An antibody Fv against a Legionella LprI-like protein

The target is a Legionella protein containing a lysozyme inhibitor LprI-like N-terminal domain, and the sequence used may be only one domain of it.

Target sequence: MKFYKTYFLVVFFSIATSLHAEKYQYNGNCKFIGNVENFKHCLDEELVLYDRELNDLYKSYFNNKPSKYLRKAETSWIKFKEDDCDYIAAEVNGGSYYDVIYKACLINKTKVRINDLKRSFFFFGWFKNIKK

The site is helical. It includes the acidic residues D44, E45, D51, E82, D83 and D86, the nonpolar L47, V48, L49, I78 and L106, and H41, R52 and Y102. The binder is an antibody Fv.

Starting sequences: VH: EVQLQQSGVELVRAGSSVKMSCKASGYTGTRYNSNWVKQRPGQGLEWIGYNYMGNGNTAYNEKFKGKTTLTVDKSSSTAYMQLRSLTSEDSAVYFCARSPRTTSLGAFDYWGQGTTLTVSS VL: DIQMTQIPSSLSASLGDRVSISCRASQDVYKKLNWYQQKPDGTIKLLIYFAKFLQSGVPSRFSGSGSGTDYSLTISNLEQEDIATYFCQQDVSKATTFGGGTKLEIK

In silico complex, binder last:
């Protein structure tokens, strides 16, 4: 039983929808190999790296032409990610694994948001070129 | 930008109690810890404890558990620290400092200006 | 509790120098090691978090490094405004602790 909850969490999501499940549940590079503390420390470092990447991306766009709409969108997204990850951690596995699931969720949402912002700004460049 | 504004200088008699405040502005959420730190003159920094602003939960440094009470008013984004049974050893500067809830950003990213407490005999 | 030992306790250097401050933890802190600057007027600010990342607005002449139990803060091209006391802090345990501080003076 010592690996059932942890193996169930990792294997269940991997087995269910292998192409997309890991991208939505945990899309990072840390491996759970029976040591929750090492996994937790890996998640901590990974979250710092992606949080910095997102902040750098946001600053890059803000400095060029800051938009009140972008600022409002980021404020709403920050609130959403925190509330949604709180919900996911509470629903999937409360108790001693809450922090681990919460951090993994934040990493996933941060990576998705980075990609969404890049796609949005790429689209604006494409649209301007079409009008010419 | 986040700012932490602490209450003013306190001069109090030994044996009495004092309650000081730390008001946060420039941030609209409650998902952070409000920490308290003691610094005696010419000395280092000593962590006292925190409140989680989201629900008021506390953690204390064991050394301060009988000395301090940490509370919050979420509606005003204000944290409070009460020190009781004051002695000259309680004369110090007390800082409040914010840390995020996530452990990847557990550093104290914003600090108040400090409240100086002088306990007279 | 995790004990944090800073070396040296005080340091005297010249403008333009490169100085390093050591912080040793009594056990592995998994890079959850932060550096703070306390100016002579008593104000405190975060310099470095997670061992090596600069806080926004901190000059690039500050850098942090280390892992496990051994960490360091380096100041390159020392400037007058760097006169301060520097503290390390671990945030891996529930009871966060600070190093004893390093007072930096410029001659």
């Amino acid at each position: 039983m010592k690996f059932y909850k942890t193996y169930f969490l990792v294997v269940f999501f991997s087995i269910a929808t292998s192409l997309h499940a890991e991208k939505y549940q945990y899309n990072g590079n840390c491996k759970f190999i029976g040591n929750v503390e090492n996994f937790k420390h890996c998640l901590d470092e990974e979250l710092v790296l992606y949080d910095r990447e997102l902040n750098d991306l946001y600053k890059s766009y803000f400095n060029n032409k800051p938009s009140k709409y972008l600022r409002k969108a980021e404020t709403s997204w920050i609130k959403f990610k925190e509330d949604d990850c709180d919900y996911i951690a509470a629903e999937v596995n409360g108790g001693s694994y809450y922090d681990v699931i919460y951090k993994a969720c934040l990493i996933n949402k941060t990576k998705v948001r980075i990609n969404d912002l890049k796609r949005s700004f790429f689209f604006f460049g494409w649209f301007k070129n079409i009008k010419k | 930008e986040v700012q932490l504004q602490q209450s003013g200088v306190e001069l109090v008699r030994a044996g009495s109690s004092v309650k000081m405040s730390c008001k946060a502005s420039g941030y609209t959420g409650t998902r952070y810890n409000s920490n308290w730190v003691k610094q005696r003159p010419g000395q280092g920094l000593e962590w006292i404890g925190y409140n989680y602003m989201g629900n008021g939960n506390t953690a204390y440094n064991e050394k301060f558990k009988g000395k301090t009470t940490l509370t919050v008013d979420k509606s005003s984004s204000t944290a409070y620290m009460q020190l009781r049974s004051l002695t000259s050893e309680d004369s110090a500067v007390y800082f409040c400092a914010r840390s995020p809830r996530t452990t990847s950003l557990g550093a104290f990213d914003y600090w108040g200006q400090g409240t100086t407490l002088t306990v007279s005999s | 509790d995790i004990q944090m030992t800073q070396i040296p306790s005080s340091l005297s250097a010249s403008l333009g120098d490169r100085v390093s401050i050591s912080c040793r933890a009594s056990q592995d802190v998994y890079k959850k090691l932060n550096w703070y600057q306390q100016k002579p007027d008593g104000t405190i600010k975060l310099l470095i978090y997670f061992a090596k990342f600069l806080q926004s607005g901190v000059p690039s002449r500050f850098s942090g490094s280390g892992s496990g139990t051994d960490y360091s803060l380096t100041i390159s091209n020392l400037e007058q405004e760097d006169i301060a006391t520097y503290f390390c802090q671990q945030d891996v345990s529930k009871a966060t602790t600070f190093g004893g501080g390093t007072k930096l003076e410029i001659k």

Numbering is sequential along each chain. Binder residues are marked VH or VL, and unmarked residues belong to the target. Each round is compared with the parent sequence, the best design so far. All structures and binding effects here are computed, and only experiment could confirm them.

Round 1 makes VH R101→K, VL F53→L and VL V92→K, and scores about level with the parent, which is kept. In CDR-L2, VL F53 lies against V48, L49 and R52, whereas the smaller leucine reaches only L49, at no evident net cost. The other two positions make little or no contact.

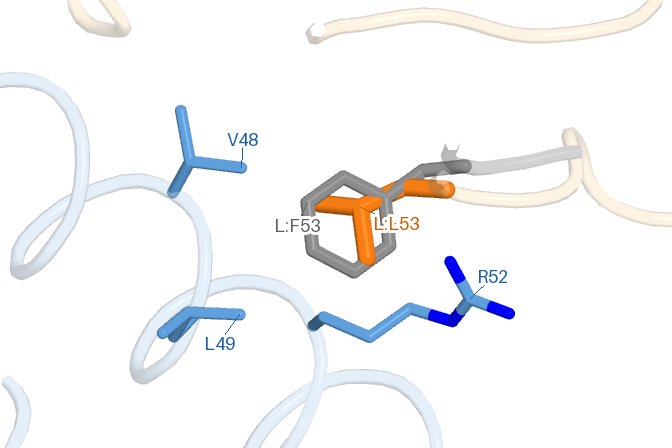
VL F53→L beside V48, L49 and R52, with the old side chain gray, the new one orange and target residues blue. These views use one predicted model apiece and draw its polar contacts as dashes; the text goes by what most predictions agree on, which may be fewer bonds.

Round 2, with VH R31→W, VL F50→R and VL L54→Q, is predicted to bind far worse. No reliable pose emerges, so only the parent's contacts offer clues. Tryptophan cannot reproduce the salt bridge from VH R31 to D86, and arginine puts a charge where VL F50 covers the nonpolar V48. Either could contribute.

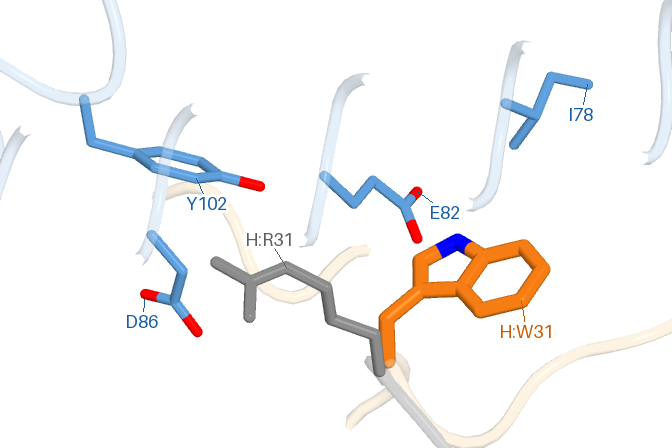
VH R31→W, laid onto the parent's pose, with I78, E82, D86 and Y102.

Round 3 changes CDR-H3 with VH P100→K, VH T102→Y and VH S104→Q, and is predicted to improve binding. The threonine only grazes the target's Y102, while the larger tyrosine packs against it. VH Q104 gives up the serine's contact with V48, but VH L105 takes it over, and VH K100 has no steady partner. Added aromatic packing is a plausible cause. This variant becomes the parent.

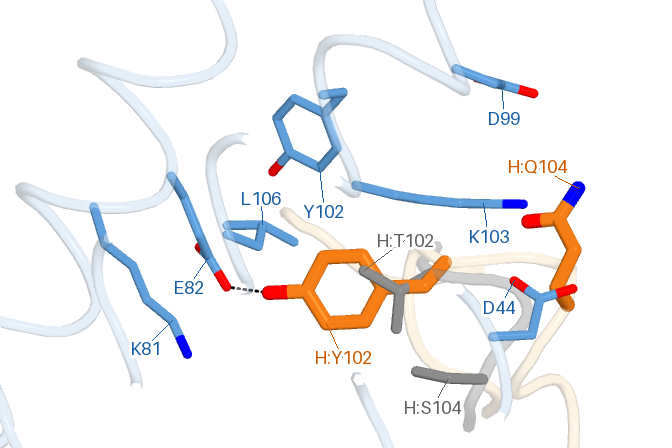
VH T102→Y and VH S104→Q near target residues including Y102, K103 and L106.

Round 4 introduces VH R101→W, VH Q104→R and VL Y30→L, and scores far below the parent. The complex cannot be modelled with confidence. Of the replaced residues, only VL Y30 has a steady contact, against H41, which is too little to explain the drop.

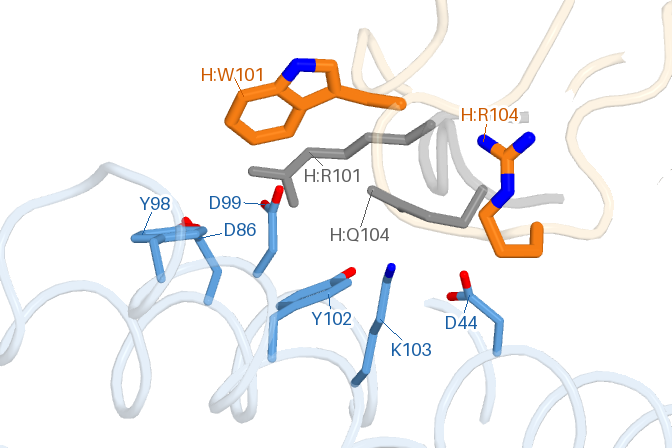
VH R101→W and VH Q104→R near D44, D86, Y98, Y102 and K103.

In round 5, VH R31→K, VL K31→H and VL F50→I are predicted to impair binding. VH R31 now forms salt bridges with E82, D83 and D86, and lysine keeps those to D83 and D86. VL H31 trades the salt bridge to E45 for a hydrogen bond to H41. VL I50 shifts from E45 and V48 to D44, and VH L105 also leaves V48. Uncovering that valine may cost more than a new salt bridge from VL K52 to E45 returns.

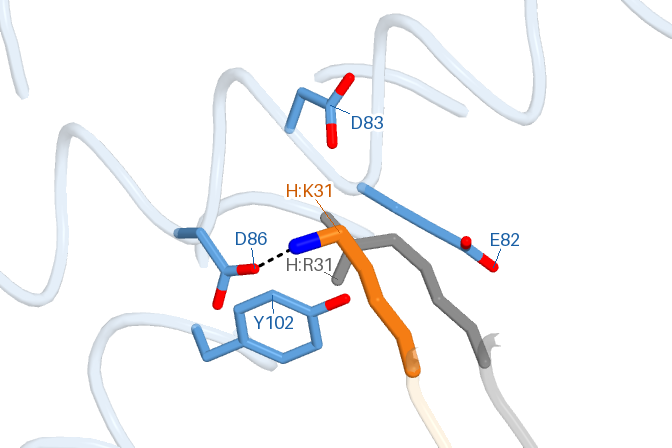
VH R31→K with E82, D83, D86 and Y102.

Round 6 combines VH R101→I, VL F50→L and VL L54→I, and is predicted to bind much worse. VL L50 moves from E45 and V48 to D44, VH L105 loses V48, and the bridge from VL K31 to E45 breaks. A backbone hydrogen bond from VL I54 to R52 apparently cannot compensate. Neither residue at VH 101 has a steady contact.

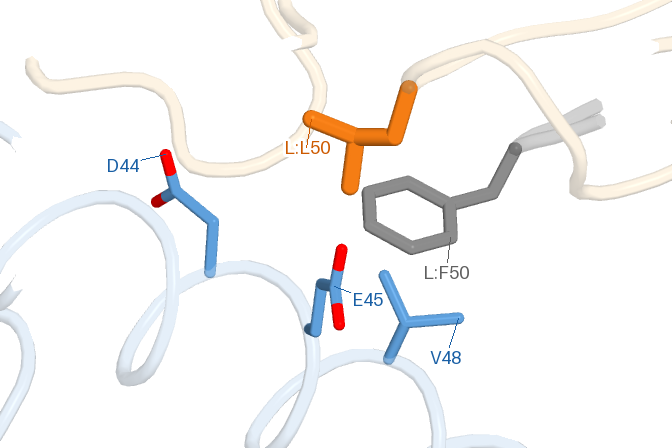
VL F50→L with D44, E45 and V48.

With VH L105→V, VL Y30→T and VL F53→Y, round 7 scores far below the parent. The mutations shorten side chains resting on V48 and H41 and add a hydroxyl near V48 and L49. Poorer packing is conceivable, but there is no trustworthy pose to check it against.

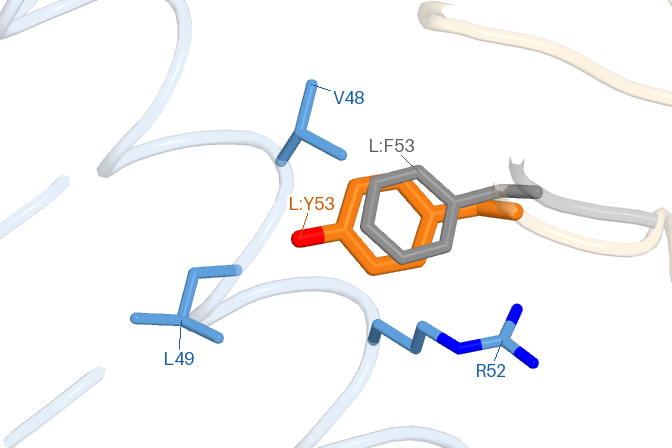
VL F53→Y with V48, L49 and R52.

Round 8 makes VL Y49→N, VL F50→Y and VL L54→I, and is predicted to bind worse. The framework residue VL Y49 packs against V48 and R52 and hydrogen-bonds to R52, while the shorter asparagine merely brushes V48. VL Y50 preserves the phenylalanine's contacts and VL 54 remains marginal, so the lost reach at VL 49 is the likeliest cause.

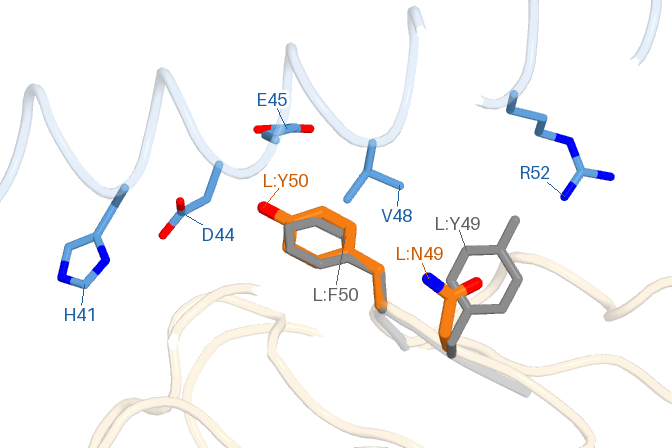
VL F50→Y and VL Y49→N near E45, V48 and R52.

Round 9 brings VH R31→Y, VL F50→L and VL F53→L, and is predicted to impair binding severely. VH Y31 exchanges the arginine's salt bridges for packing along I78, K79 and E82 and a hydrogen bond to K79. VL L50 holds E45 and V48 this time and adds L49, but VL L53 and VH L105 leave V48. VH Y102 moves from the target's Y102 to L47, and VH K100 pairs with D51. These mixed changes do not clearly explain so large a loss.

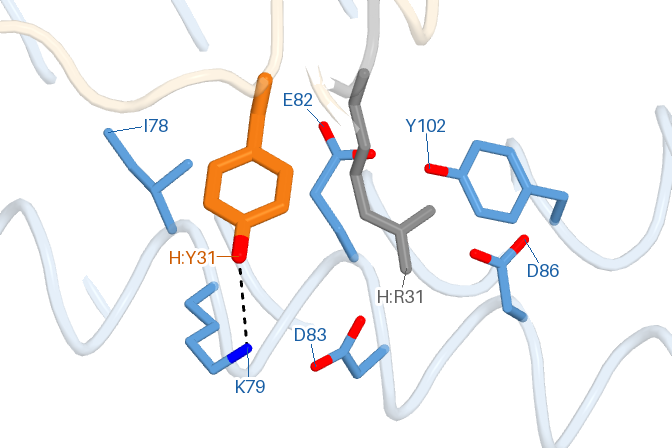
VH R31→Y with I78, K79, E82, D83 and D86.

In round 10, VH R31→F, VH G54→K and VL V92→N are predicted to improve binding. VH F31 also gives up the salt bridges to lie along I78, K79 and E82. Here, however, VH K54 in CDR-H2 bridges to D83, which the glycine could not do, and VH K100 pairs with D51. VL N92, like the valine, only skims H41. The combination may succeed by adding a nonpolar contact while still meeting the acidic patch with a positive charge. It becomes the parent.

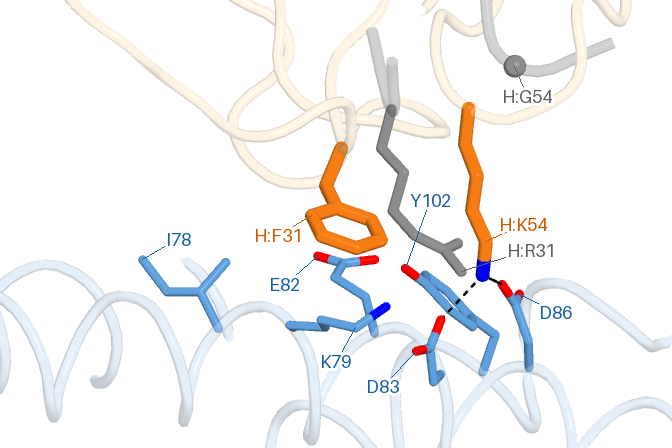
VH R31→F and VH G54→K with I78, K79, E82, D83 and D86.

Round 11 makes VH Q104→S, VH L105→G and VL K32→Y, and scores far below the parent. The smaller CDR-H3 residues lose their packing on L106 and V48. VL Y32 hydrogen-bonds to H41 and D44 but cannot replace the lysine's salt bridge to D44, and VL K31 loses E45. Lost packing and lost charge pairing probably both count.

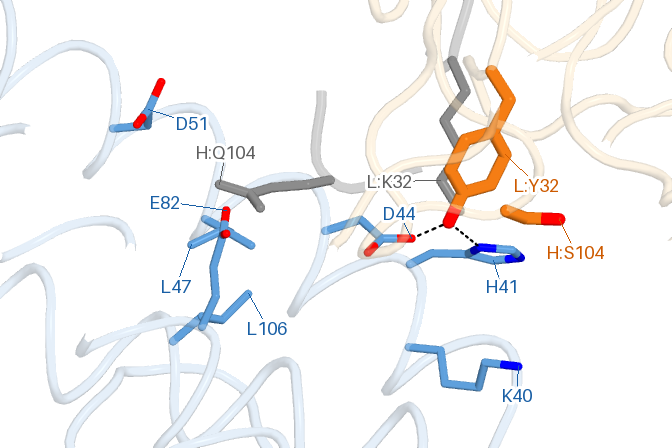
VL K32→Y and VH Q104→S near H41, D44 and L106.

Round 12, carrying VH Y27→D, VL Y49→Q and VL N92→T, is predicted to bind worse. VL Q49 still reaches V48 but, like the earlier asparagine, loses R52, again suggesting that the long tyrosine suits this position. VH L105 also leaves V48. The other two mutations alter only faint contacts.

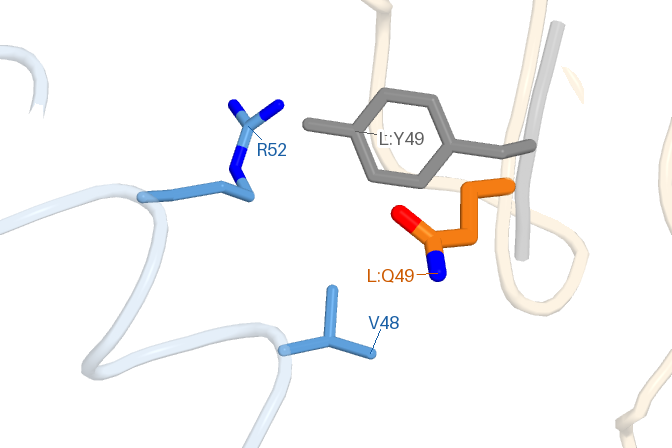
VL Y49→Q with V48 and R52.

In round 13, VH N33→H, VH T103→M and VL F53→L are predicted to bind better. The threonine at VH 103 only brushes K103, whereas the long, flexible methionine packs on V48, as both VH L105 and VL L53 leave it. VL L53 retains L49 and R52, VH Y102 gains L47, and the VL L54 backbone hydrogen-bonds to R52. VH H33 has no steady contact. Methionine's fit against the valine may help, although its effect is not isolated. These mutations enter the parent sequence.

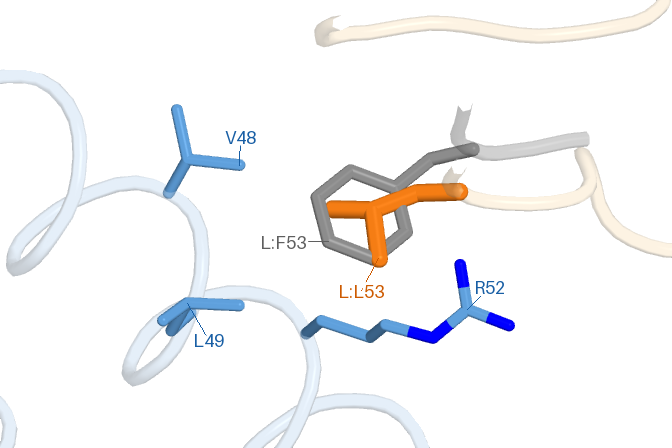
VL F53→L with V48, L49 and R52.

Round 14 makes VL K31→N, VL K52→S and VL D91→S, and is predicted to bind far worse. The Fv adopts a different pose, with VL N31 against R71 in place of the lysine's bridge to E45. Neither of the other replaced residues has a steady contact in the parent, which suggests that this bridge helps to orient the binder.

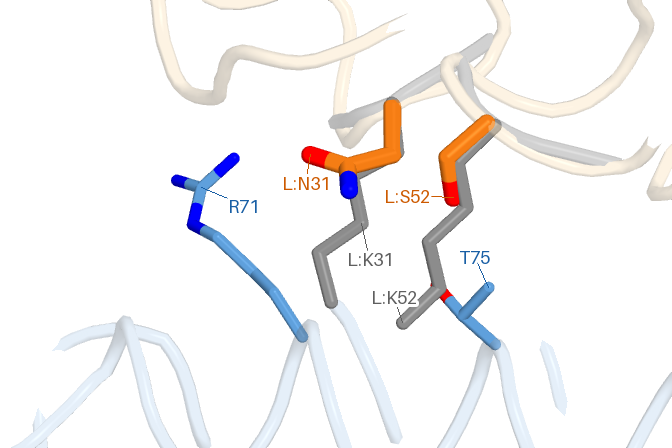
VL K31→N and VL K52→S with R71 and T75, the parent laid onto the variant's pose.

The best design is that of round 13, which also carries the mutations of rounds 3 and 10. It scores far above the starting Fv, and its interface is modelled with moderate confidence.

Final sequences: VH: EVQLQQSGVELVRAGSSVKMSCKASGYTGTFYHSNWVKQRPGQGLEWIGYNYMKNGNTAYNEKFKGKTTLTVDKSSSTAYMQLRSLTSEDSAVYFCARSKRYMQLGAFDYWGQGTTLTVSS VL: DIQMTQIPSSLSASLGDRVSISCRASQDVYKKLNWYQQKPDGTIKLLIYFAKLLQSGVPSRFSGSGSGTDYSLTISNLEQEDIATYFCQQDNSKATTFGGGTKLEIK

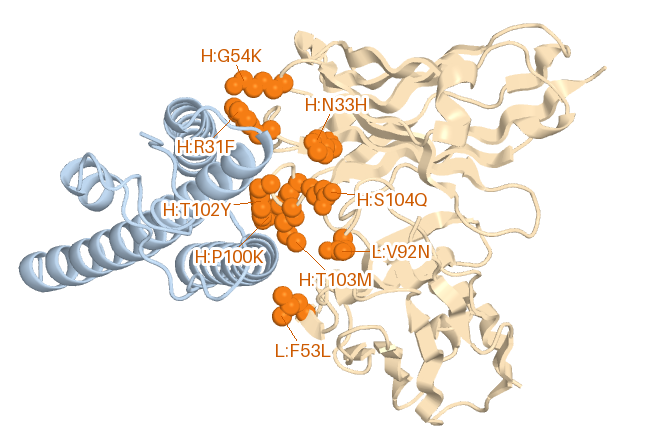
The final complex, with the target pale blue, the binder pale orange and side chains that differ from the start as orange spheres.

The predictions favor nonpolar cover around V48, with positive charges facing the surrounding acids. VL Y49, VL F50 and VH M103 cover the valine, and VL Y49 also hydrogen-bonds to R52. VL 53 accepts leucine or phenylalanine against L49. Aromatic rings suit VH 31 against I78 and K79, VH 102 against L47, Y102 and L106, and VL 30 against H41. Lysines pair VL 31 with E45, VL 32 with D44, VH 54 with D83 and VH 100 with D51, while VH R101, initially without a partner, bridges to E82 and D86 in the final model.

The predictions disfavor removing the CDR-L1 lysines, shortening VL Y49, replacing VL F50, or leaving V48 less covered. Because every round changes several residues together, each of these preferences remains an inference.